Biochemist: The target is an immunoglobulin V-set domain-containing protein from the horse, possibly just one domain of it. The binder is an antibody Fv, numbered sequentially along each chain.

Target: MGRVQGDMYVLLLTFWNLHIAAQLTVESVPPNGIQGKDILLLVSNLPANRLGYVWYKGDRVEPKLQIVSYIINTSEITPGTVYSGREKIYADGSLLFQNATPGDTGYYTLQVIKRTLLTEVGTGQLHVYKPVSKPSI

Starting design: VH: QVQLQESGPGLVKPSETLSLTCTVSGSSISRYFWHWVRQPPGKGLEGLGVIAFDDTIYYNSALMSRVTISKDNSKSQVSLKMSSLTAADTAVYYCARNELINYADVWGQGTTVTVSS VL: DIQMTQSPSSLSASLGDRVTISCSASQGISDNLNWYQQKPDGTVKLLIYYASSRQSGVPSRFSGSGSGTDYTLTISSLQPEDIATYYCQQHYMAIMTFGGGTKLEIK

Predicted starting complex, target first:
């Protein structure tokens, strides 16, 4: 009884994940960052036959707000106009914010360039909070 | 300063093969996308093809049987060959550099090619 | 290939006029659309990229808008140096595909 319901629950979650997995996705890990800690923008559902990645600050592709680009074949990393020195890009396209600040809060957009020379775009949101102040007595 | 300079014959006979070279200075050609674009007299711009930094190539489907694009990293050159020329291939030919991000930020001055007997 | 339909093919306007040029793609291109200016001497210059982003050095009177299949270039106040032919271009596919062009003249 419980096994049959658990299997159906897993199948339903897998179906919903497969539906979402048809699209490039970006999510913050942890979902809520704390000032001074590292936060990862984790990339999922990458297309096959990738050539490179470009990250942008904001909710769209904006070359003036390019953070960093990455060429997969050579592992070449190129800082963009708004690179702060604290961002590290990985081979799977994920972007690490080292020593995050509240100013890092906002939207970030990944553009994945494929061997077909088509691109796929995913946008994620980063939240960085200050620690809560202790109450005064 | 990035500069693109197209060179090749100004006059070519029908049925012959056109060979054009785009010489790139001030930029690595092993990092960008390189386009050839043409413009017949009094008409609009027509993309001929693109070669990526890893030698992946895409051609305009209407012309792909006649067009060959290549590059030579050691010479900083991108080349176009087009076979079986007709008068309809008379045009100004441009090369252009695309950033990884899909816009042509640098164009050559263009070179005029006339296909005539 | 993606076909780009541009209108009007030619346009005559007075100095100071607001000018609007339309571009339609045969399929959705997700804002992967550029606008180029070609001066009478043949020089080609990028004006707008990703539908609405202005290239460095381009006057603020130029703006782009639209989404999906339908895009627009606007010149808010026409200047004498804006005499040119304007092309939209998709970059959703690897091959550049251009609209037919809009030749802009000043009355």
């Amino acid at each position: 009884m419980g096994r049959v319901q658990g299997d159906m629950y897993v199948l339903l979650l897998t179906f919903w994940n497969l539906h979402i997995a048809a699209q490039l996705t970006v999510e913050s890990v942890p979902p809520n960052g704390i000032q001074g800690k590292d936060i990862l923008l984790l990339v999922s559902n990458l297309p096959a036959n990738r050539l490179g990645y470009v990250w942008y600050k904001g909710d769209r592709v904006e070359p003036k707000l390019q953070i960093v680009s990455y060429i997969i074949n050579t592992s070449e990393i190129t800082p963009g106009t708004v690179y702060s020195g604290r961002e590290k890009i990985y081979a799977d396209g994920s972007l690490l914010f080292q020593n995050a600040t509240p100013g890092d809060t906002g939207y970030y957009t990944l553009q994945v360039i494929k061997r077909t020379l088509l691109t796929e775009v995913g946008t994620g949101q980063l939240h960085v909070y200050k620690p809560v102040s202790k109450p005064s007595i | 300063q990035v500069q693109l300079q197209e060179s090749g014959p100004g006059l070519v006979k029908p049925s012959e093969t056109l060979s054009l070279t785009c010489t790139v200075s001030g930029s690595s050609i092993s990092r960008y996308f390189w386009h050839w674009v043409r413009q017949p007299p009094g008409k609009g711009l027509e993309g001929l093809g693109v070669i990526a930094f890893d030698d992946t190539i895409y051609y305009n489907s209407a012309l792909m049987s006649r067009v060959t694009i290549s590059k030579d990293n050691s010479k900083s050159q991108v080349s176009l060959k087009m076979s079986s020329l007709t008068a309809a291939d008379t045009a100004v030919y441009y090369c252009a550099r695309n950033e990884l991000i899909n816009y042509a930020d640098v164009w050559g001055q263009g070179t005029t090619v006339t296909v005539s007997s | 290939d993606i076909q780009m339909t541009q209108s009007p093919s030619s346009l005559s306007a007075s100095l100071g006029d607001r000018v609007t040029i339309s571009c339609s793609a045969s399929q959705g291109i997700s804002d992967n659309l550029n606008w180029y200016q070609q001066k009478p001497d043949g020089t080609v210059k990028l004006l707008i990229y990703y539908a609405s982003s202005r290239q460095s050095g381009v006057p603020s009177r130029f703006s782009g808008s639209g989404s999906g299949t339908d895009y627009t270039l606007t010149i808010s106040s026409l200047q004498p140096e804006d005499i040119a032919t304007y092309y939209c271009q998709q970059h959703y596919m690897a091959i550049m595909t251009f609209g037919g062009g809009t030749k802009l003249e000043i009355k």

What is the site like?

Structural biologist: It lies mostly on strands, where the target presents nonpolar residues such as Leu51, Ile71, Ile113 and Leu117, along with Tyr56, Glu76 and Thr78. Loops add Pro63, Lys64, Gln66 and Arg115, among others. All the structures and binding effects here come from computation, not measurement.

Biochemist: What does heavy-chain I101T do?

Structural biologist: Predicted binding is essentially unchanged. The new threonine in CDR-H3 rests against target Tyr56, but the starting design cannot be placed reliably on the target, so there are no isoleucine contacts to compare. The mutation is not kept.

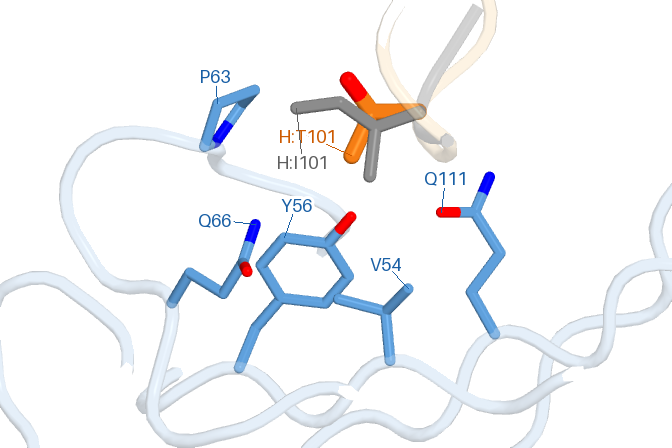
Heavy-chain I101T near target Val54, Tyr56 and Gln111, with the old side chain gray, the new one orange and target residues blue. These views use one predicted model apiece and draw its polar contacts as dashes; the discussion ignores those that don't recur across predictions.

Biochemist: And heavy-chain R31H/Y103G?

Structural biologist: That mutant ranks lower than the start, which remains the best design so far. It gives up a positive charge in CDR-H1 and an aromatic ring in CDR-H3. Neither design has a dependable binding geometry, so contacts cannot explain the drop.

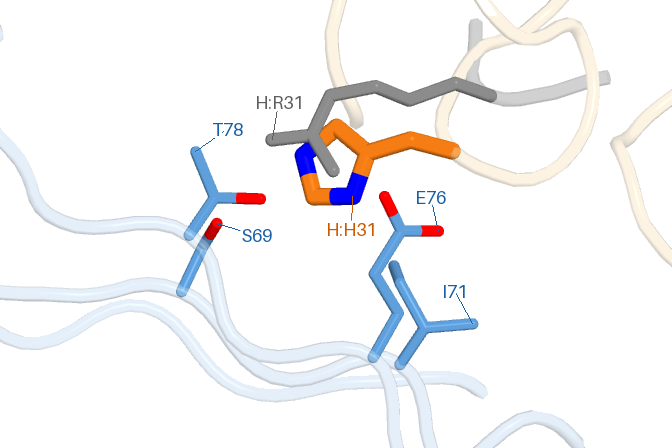
Heavy-chain R31H with target Ser69, Ile71, Glu76 and Thr78.

Biochemist: What about two prolines, heavy-chain F53P/Y103P?

Structural biologist: Computed binding goes up, and both are carried forward. The antibody now takes a defined position, with the backbone of heavy-chain Pro53 in CDR-H2 hydrogen bonding to target Asn73. Heavy-chain Pro103 makes no consistent contact. Proline restricts the backbone and may steady a useful loop shape, though either mutation could be responsible.

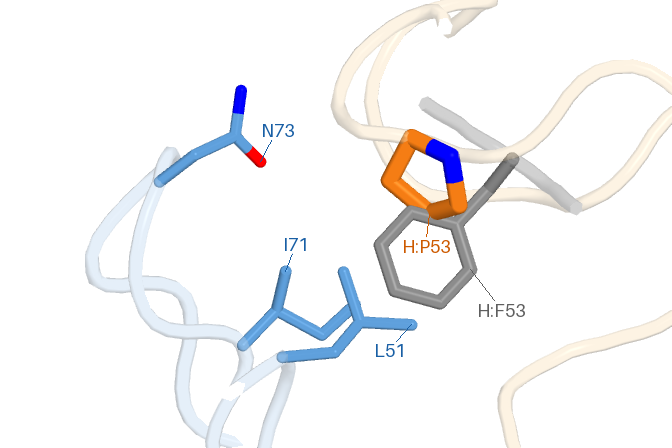
Heavy-chain F53P beside target Leu51, Ile71 and Asn73.

Biochemist: How does heavy-chain Y58H fare on that background?

Structural biologist: Its predicted effect is positive, so it stays. Like the tyrosine, this CDR-H2 histidine hydrogen bonds to the backbone of target Arg115, and it also lies against target Thr116. The smaller ring may fit that loop more snugly, although heavy-chain Arg31 loses its packing against target Ile71.

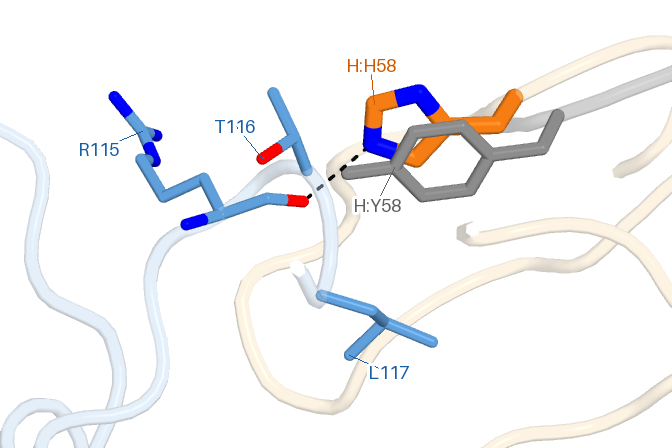
Heavy-chain Y58H with target Arg115, Thr116 and Leu117.

Biochemist: Suppose heavy-chain F33L comes with light-chain S53T.

Structural biologist: Predicted binding is improved, and both are retained. In CDR-H1, the phenylalanine contacts target Leu51 and Leu117. The leucine keeps only Leu117, while heavy-chain Pro53 and Leu100 now meet target Leu51, perhaps using the room the ring leaves. In CDR-L2, the serine only grazes target Glu62 and Lys64, whereas threonine, with its extra methyl group, settles against Lys64. The two contributions cannot be separated.

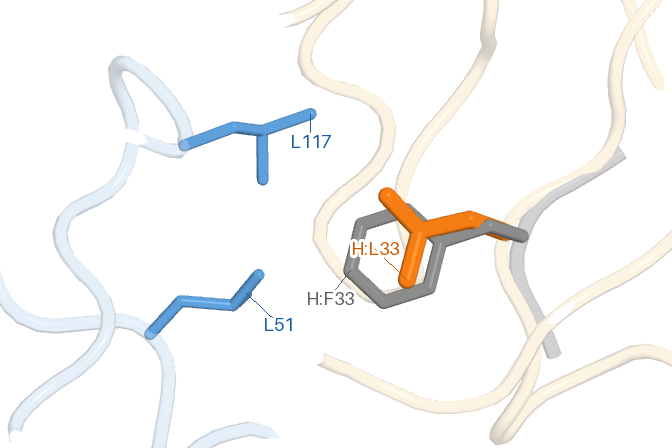
Heavy-chain F33L next to target Leu51 and Leu117.

Biochemist: What happens with heavy-chain S28R/I101T/P103Y?

Structural biologist: It ranks higher and becomes the best design so far. Heavy-chain Ser28 has no lasting contact, but the longer, positive arginine forms a salt bridge with target Glu76. Heavy-chain Ile101 sits against target Gln111 and Ile113, while threonine merely brushes Val54, Tyr56 and Gln111. Neither proline nor the restored tyrosine at heavy-chain 103 holds a steady contact here.

Elsewhere, heavy-chain Val50 meets target Leu117, heavy-chain Leu100 leaves target Leu51 and Ile113, and heavy-chain Asn102 loses its hydrogen bond to target Gln66. The salt bridge is a plausible source of the gain, but this mutant does not isolate it.

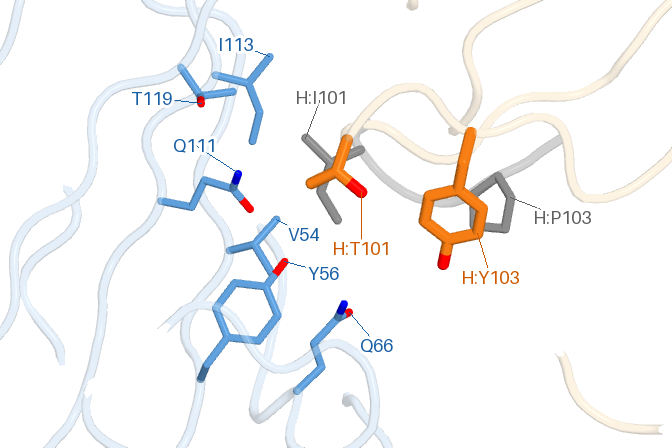
Heavy-chain I101T/P103Y with target Val54, Tyr56, Gln111 and Ile113.

Biochemist: And heavy-chain L33K/D54T?

Structural biologist: Computed binding goes down sharply, and the pair is dropped. Beforehand, heavy-chain Leu33 touches target Leu117, and heavy-chain Asp54 lies against target Leu51 and Asn73 while forming a salt bridge with Arg115. Afterward, the antibody has no reliable placement. Putting a charge beside a nonpolar residue could hurt, as could removing the arginine's acidic partner.

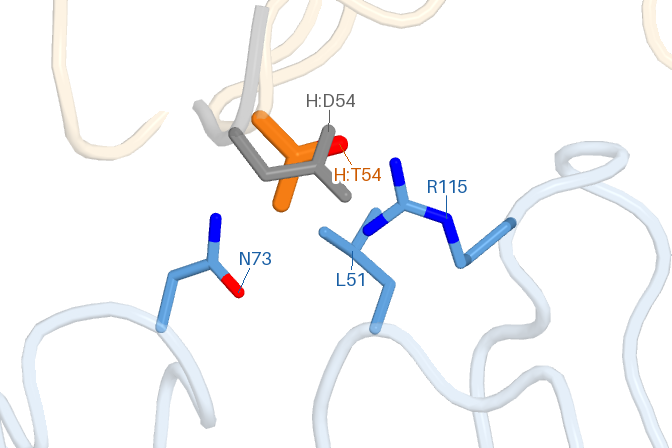
Heavy-chain D54T near target Leu51, Asn73 and Arg115.

Biochemist: What does light-chain Y92F/A94P do in CDR-L3?

Structural biologist: The predicted effect is negative, so neither is kept. Light-chain residue 92 skims target Leu118 with or without its hydroxyl, and light-chain Pro94 contacts target Leu117 as the alanine does. Heavy-chain Thr101 even gains packing against target Val54. The contacts leave this result unexplained.

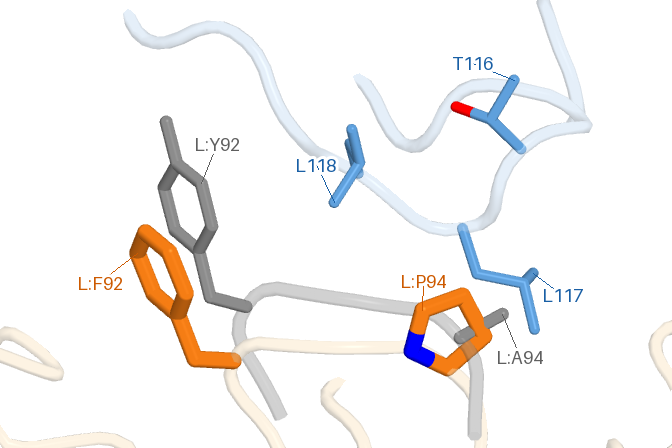
Light-chain Y92F/A94P with target Thr116, Leu117 and Leu118.

Biochemist: How about heavy-chain A104M by itself?

Structural biologist: Predicted binding is improved, and methionine is carried forward. Neither side chain engages the target consistently, so the effect is probably indirect, perhaps through the shape of CDR-H3. Heavy-chain Arg31 and Glu99 gain hydrogen bonds to target Gln66, and heavy-chain Leu100 returns to target Ile113. In exchange, heavy-chain Arg31 loses its hydrogen bond to target Thr78, and light-chain Thr53 comes away from target Lys64.

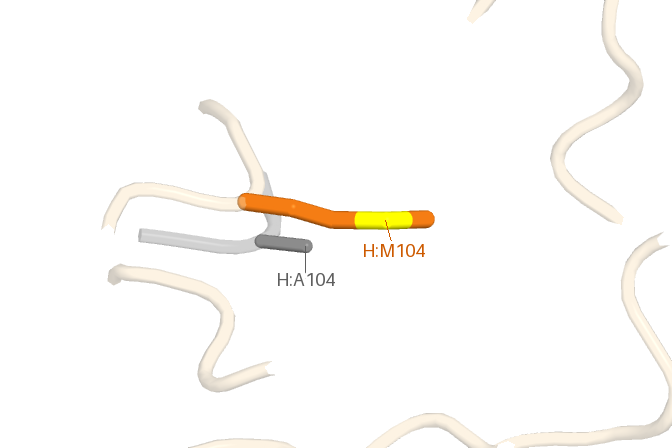
Heavy-chain A104M, with no target residue near enough to draw.

Biochemist: What comes of heavy-chain Y103E with light-chain R54L?

Structural biologist: That mutant ranks far lower and is set aside. In the best design so far, heavy-chain Tyr103 now rests on target Pro63, a common pairing of rings that glutamate does not replace. Light-chain residue 54 keeps its hydrogen bond to target Lys64, since it uses its backbone. Heavy-chain Arg31 also shifts from target Gln66 and Ser69 to Glu76 and Thr78, and heavy-chain Arg28 loses a hydrogen bond to that threonine. Losing the ring may matter, but both mutations also make the antibody more negative.

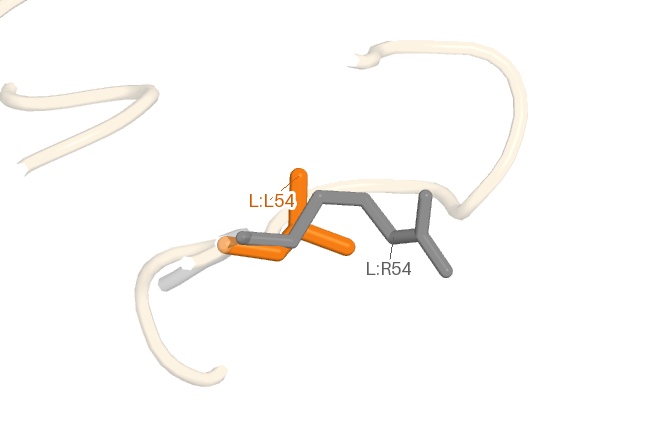
Light-chain R54L, with the previous binder overlaid on the new pose and no target residue close enough to show.

Biochemist: And heavy-chain L33Q alone?

Structural biologist: Predicted binding is greatly reduced, so leucine stays. Leucine contacts target Leu117, whereas with glutamine the complex has no trustworthy arrangement. Phenylalanine and leucine can both support an interface here, and neither the glutamine nor the lysine mutant does, which suggests this position needs a nonpolar side chain.

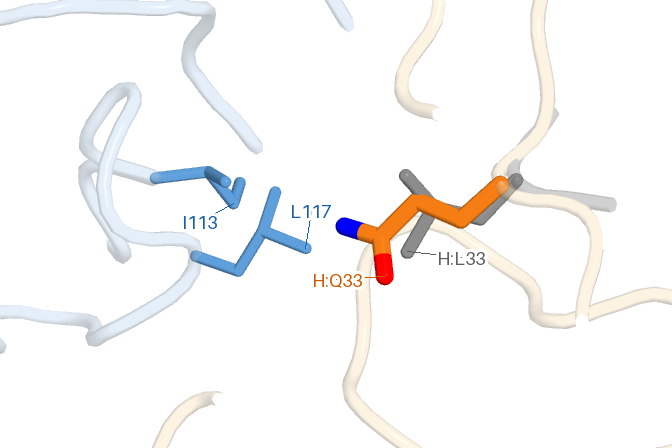
Heavy-chain L33Q beside target Ile113 and Leu117.

Biochemist: What about heavy-chain R31N together with light-chain Y50W?

Structural biologist: The predicted effect is strongly negative, and both are discarded. Heavy-chain Arg31 hydrogen bonds to target Gln66 and Ser69, while the shorter asparagine makes only glancing contact with Ile71, Glu76 and Thr78. Either aromatic residue at light-chain 50 covers target Val61 and Pro63. Despite some new packing elsewhere, hydrogen bonds from heavy-chain Arg28, Glu99 and Asn102 disappear too. A disrupted polar network seems likely, though the bulkier tryptophan may share the blame.

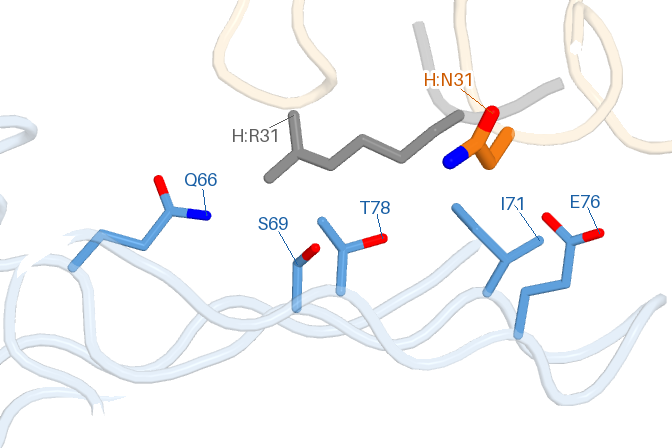
Heavy-chain R31N among target Gln66, Ser69, Ile71, Glu76 and Thr78.

Biochemist: How does heavy-chain R28S/Y103S compare?

Structural biologist: It ranks far below the best design so far and is not adopted. Serine at heavy-chain 28 hardly reaches target Glu76, losing the salt bridge and the hydrogen bond to target Thr78. Serine at heavy-chain 103 gives up target Pro63. Heavy-chain Arg31 and Glu99 also let go of target Gln66. Serine is probably too short for these roles, but the cost of each mutation is unknown.

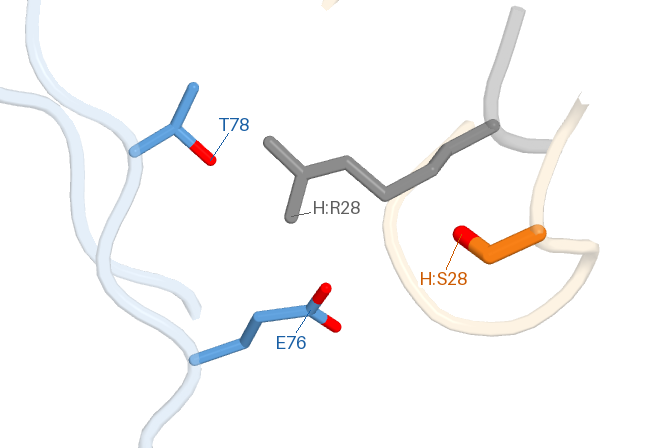
Heavy-chain R28S with target Glu76 and Thr78.

Biochemist: What does light-chain Y92S do?

Structural biologist: Computed binding goes down, and tyrosine remains. Both residues only graze target Leu118, so direct contact explains little. Farther off, heavy-chain Arg28 loses its hydrogen bond to target Thr78, which heavy-chain Arg31 takes up, and target Gln66 loses its bonds to heavy-chain Arg31 and Glu99. The tyrosine may help position the antibody's loops.

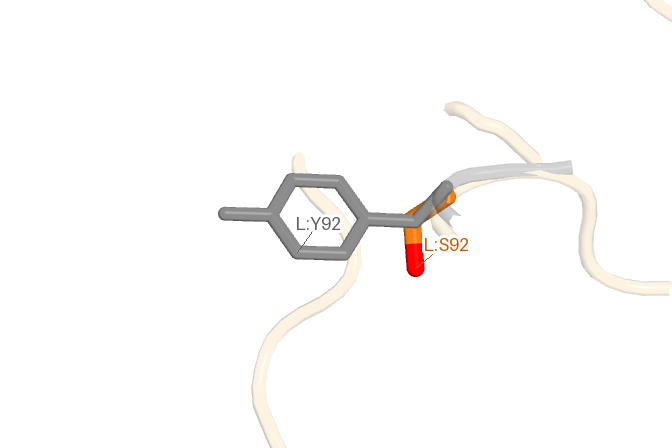
Light-chain Y92S, with no target residue within drawing range.

Biochemist: And heavy-chain D54G with light-chain A94R?

Structural biologist: Predicted binding is much reduced, so neither is taken forward. Glycine loses the aspartate's salt bridge to target Arg115 and its packing against Leu51, retaining only a faint touch on Asn73. At light-chain 94, arginine lies against target Thr116 where alanine meets Leu117. Heavy-chain Glu99 and Asn102 lose hydrogen bonds as well. Both mutants lacking heavy-chain Asp54 fare badly, which hints that the acid matters, although each carries another mutation.

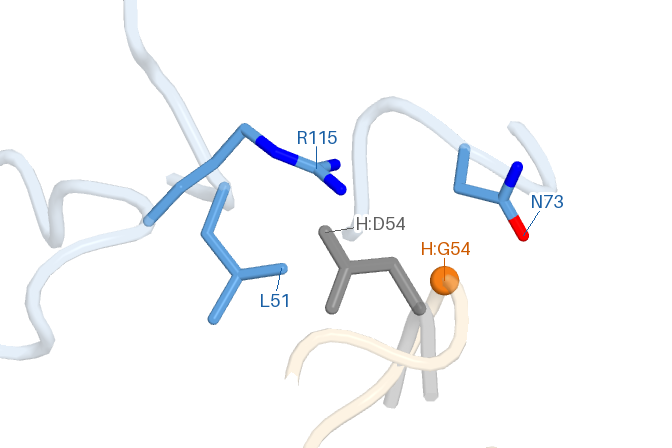
Heavy-chain D54G near target Leu51, Asn73 and Arg115.

Biochemist: Which design is best overall?

Structural biologist: The one carrying heavy-chain S28R/F33L/F53P/Y58H/I101T/A104M and light-chain S53T. It ranks far higher than the start, and its interface is predicted with confidence.

Final design: VH: QVQLQESGPGLVKPSETLSLTCTVSGSRISRYLWHWVRQPPGKGLEGLGVIAPDDTIHYNSALMSRVTISKDNSKSQVSLKMSSLTAADTAVYYCARNELTNYMDVWGQGTTVTVSS VL: DIQMTQSPSSLSASLGDRVTISCSASQGISDNLNWYQQKPDGTVKLLIYYASTRQSGVPSRFSGSGSGTDYTLTISSLQPEDIATYYCQQHYMAIMTFGGGTKLEIK

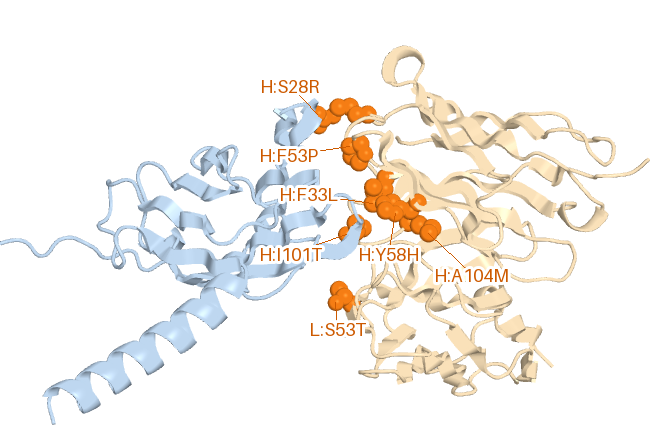
The whole final complex, with the target pale blue, the binder pale orange and side chains that differ from the start as orange spheres.

Biochemist: So what does this target want from a binder?

Structural biologist: The predictions favor compact nonpolar residues against its hydrophobic patch: heavy-chain Leu33 and light-chain Ala94 on target Leu117, heavy-chain Pro53 on target Leu51 and Ile71, and heavy-chain Leu100 on target Ile113. Around these they favor complementary charges, with heavy-chain Arg28 facing target Glu76 and heavy-chain Asp54 facing target Arg115. Heavy-chain Arg31, Glu99 and Asn102 supply hydrogen bonds across target Ser69, Gln66 and Tyr56. Aromatic rings from heavy-chain Tyr103 and light-chain Tyr49 and Tyr50 gather around target Pro63.

Single mutations give the clearest preferences: histidine over tyrosine at heavy-chain 58, leucine over glutamine at heavy-chain 33, and, apparently indirectly, methionine over alanine at heavy-chain 104 and tyrosine over serine at light-chain 92. The predictions argue most directly against a polar residue at heavy-chain 33. With less certainty, because those mutations come in pairs, they also disfavor shortening heavy-chain Arg28 or Arg31, removing the acid at heavy-chain 54, or replacing heavy-chain Tyr103 once it meets the target.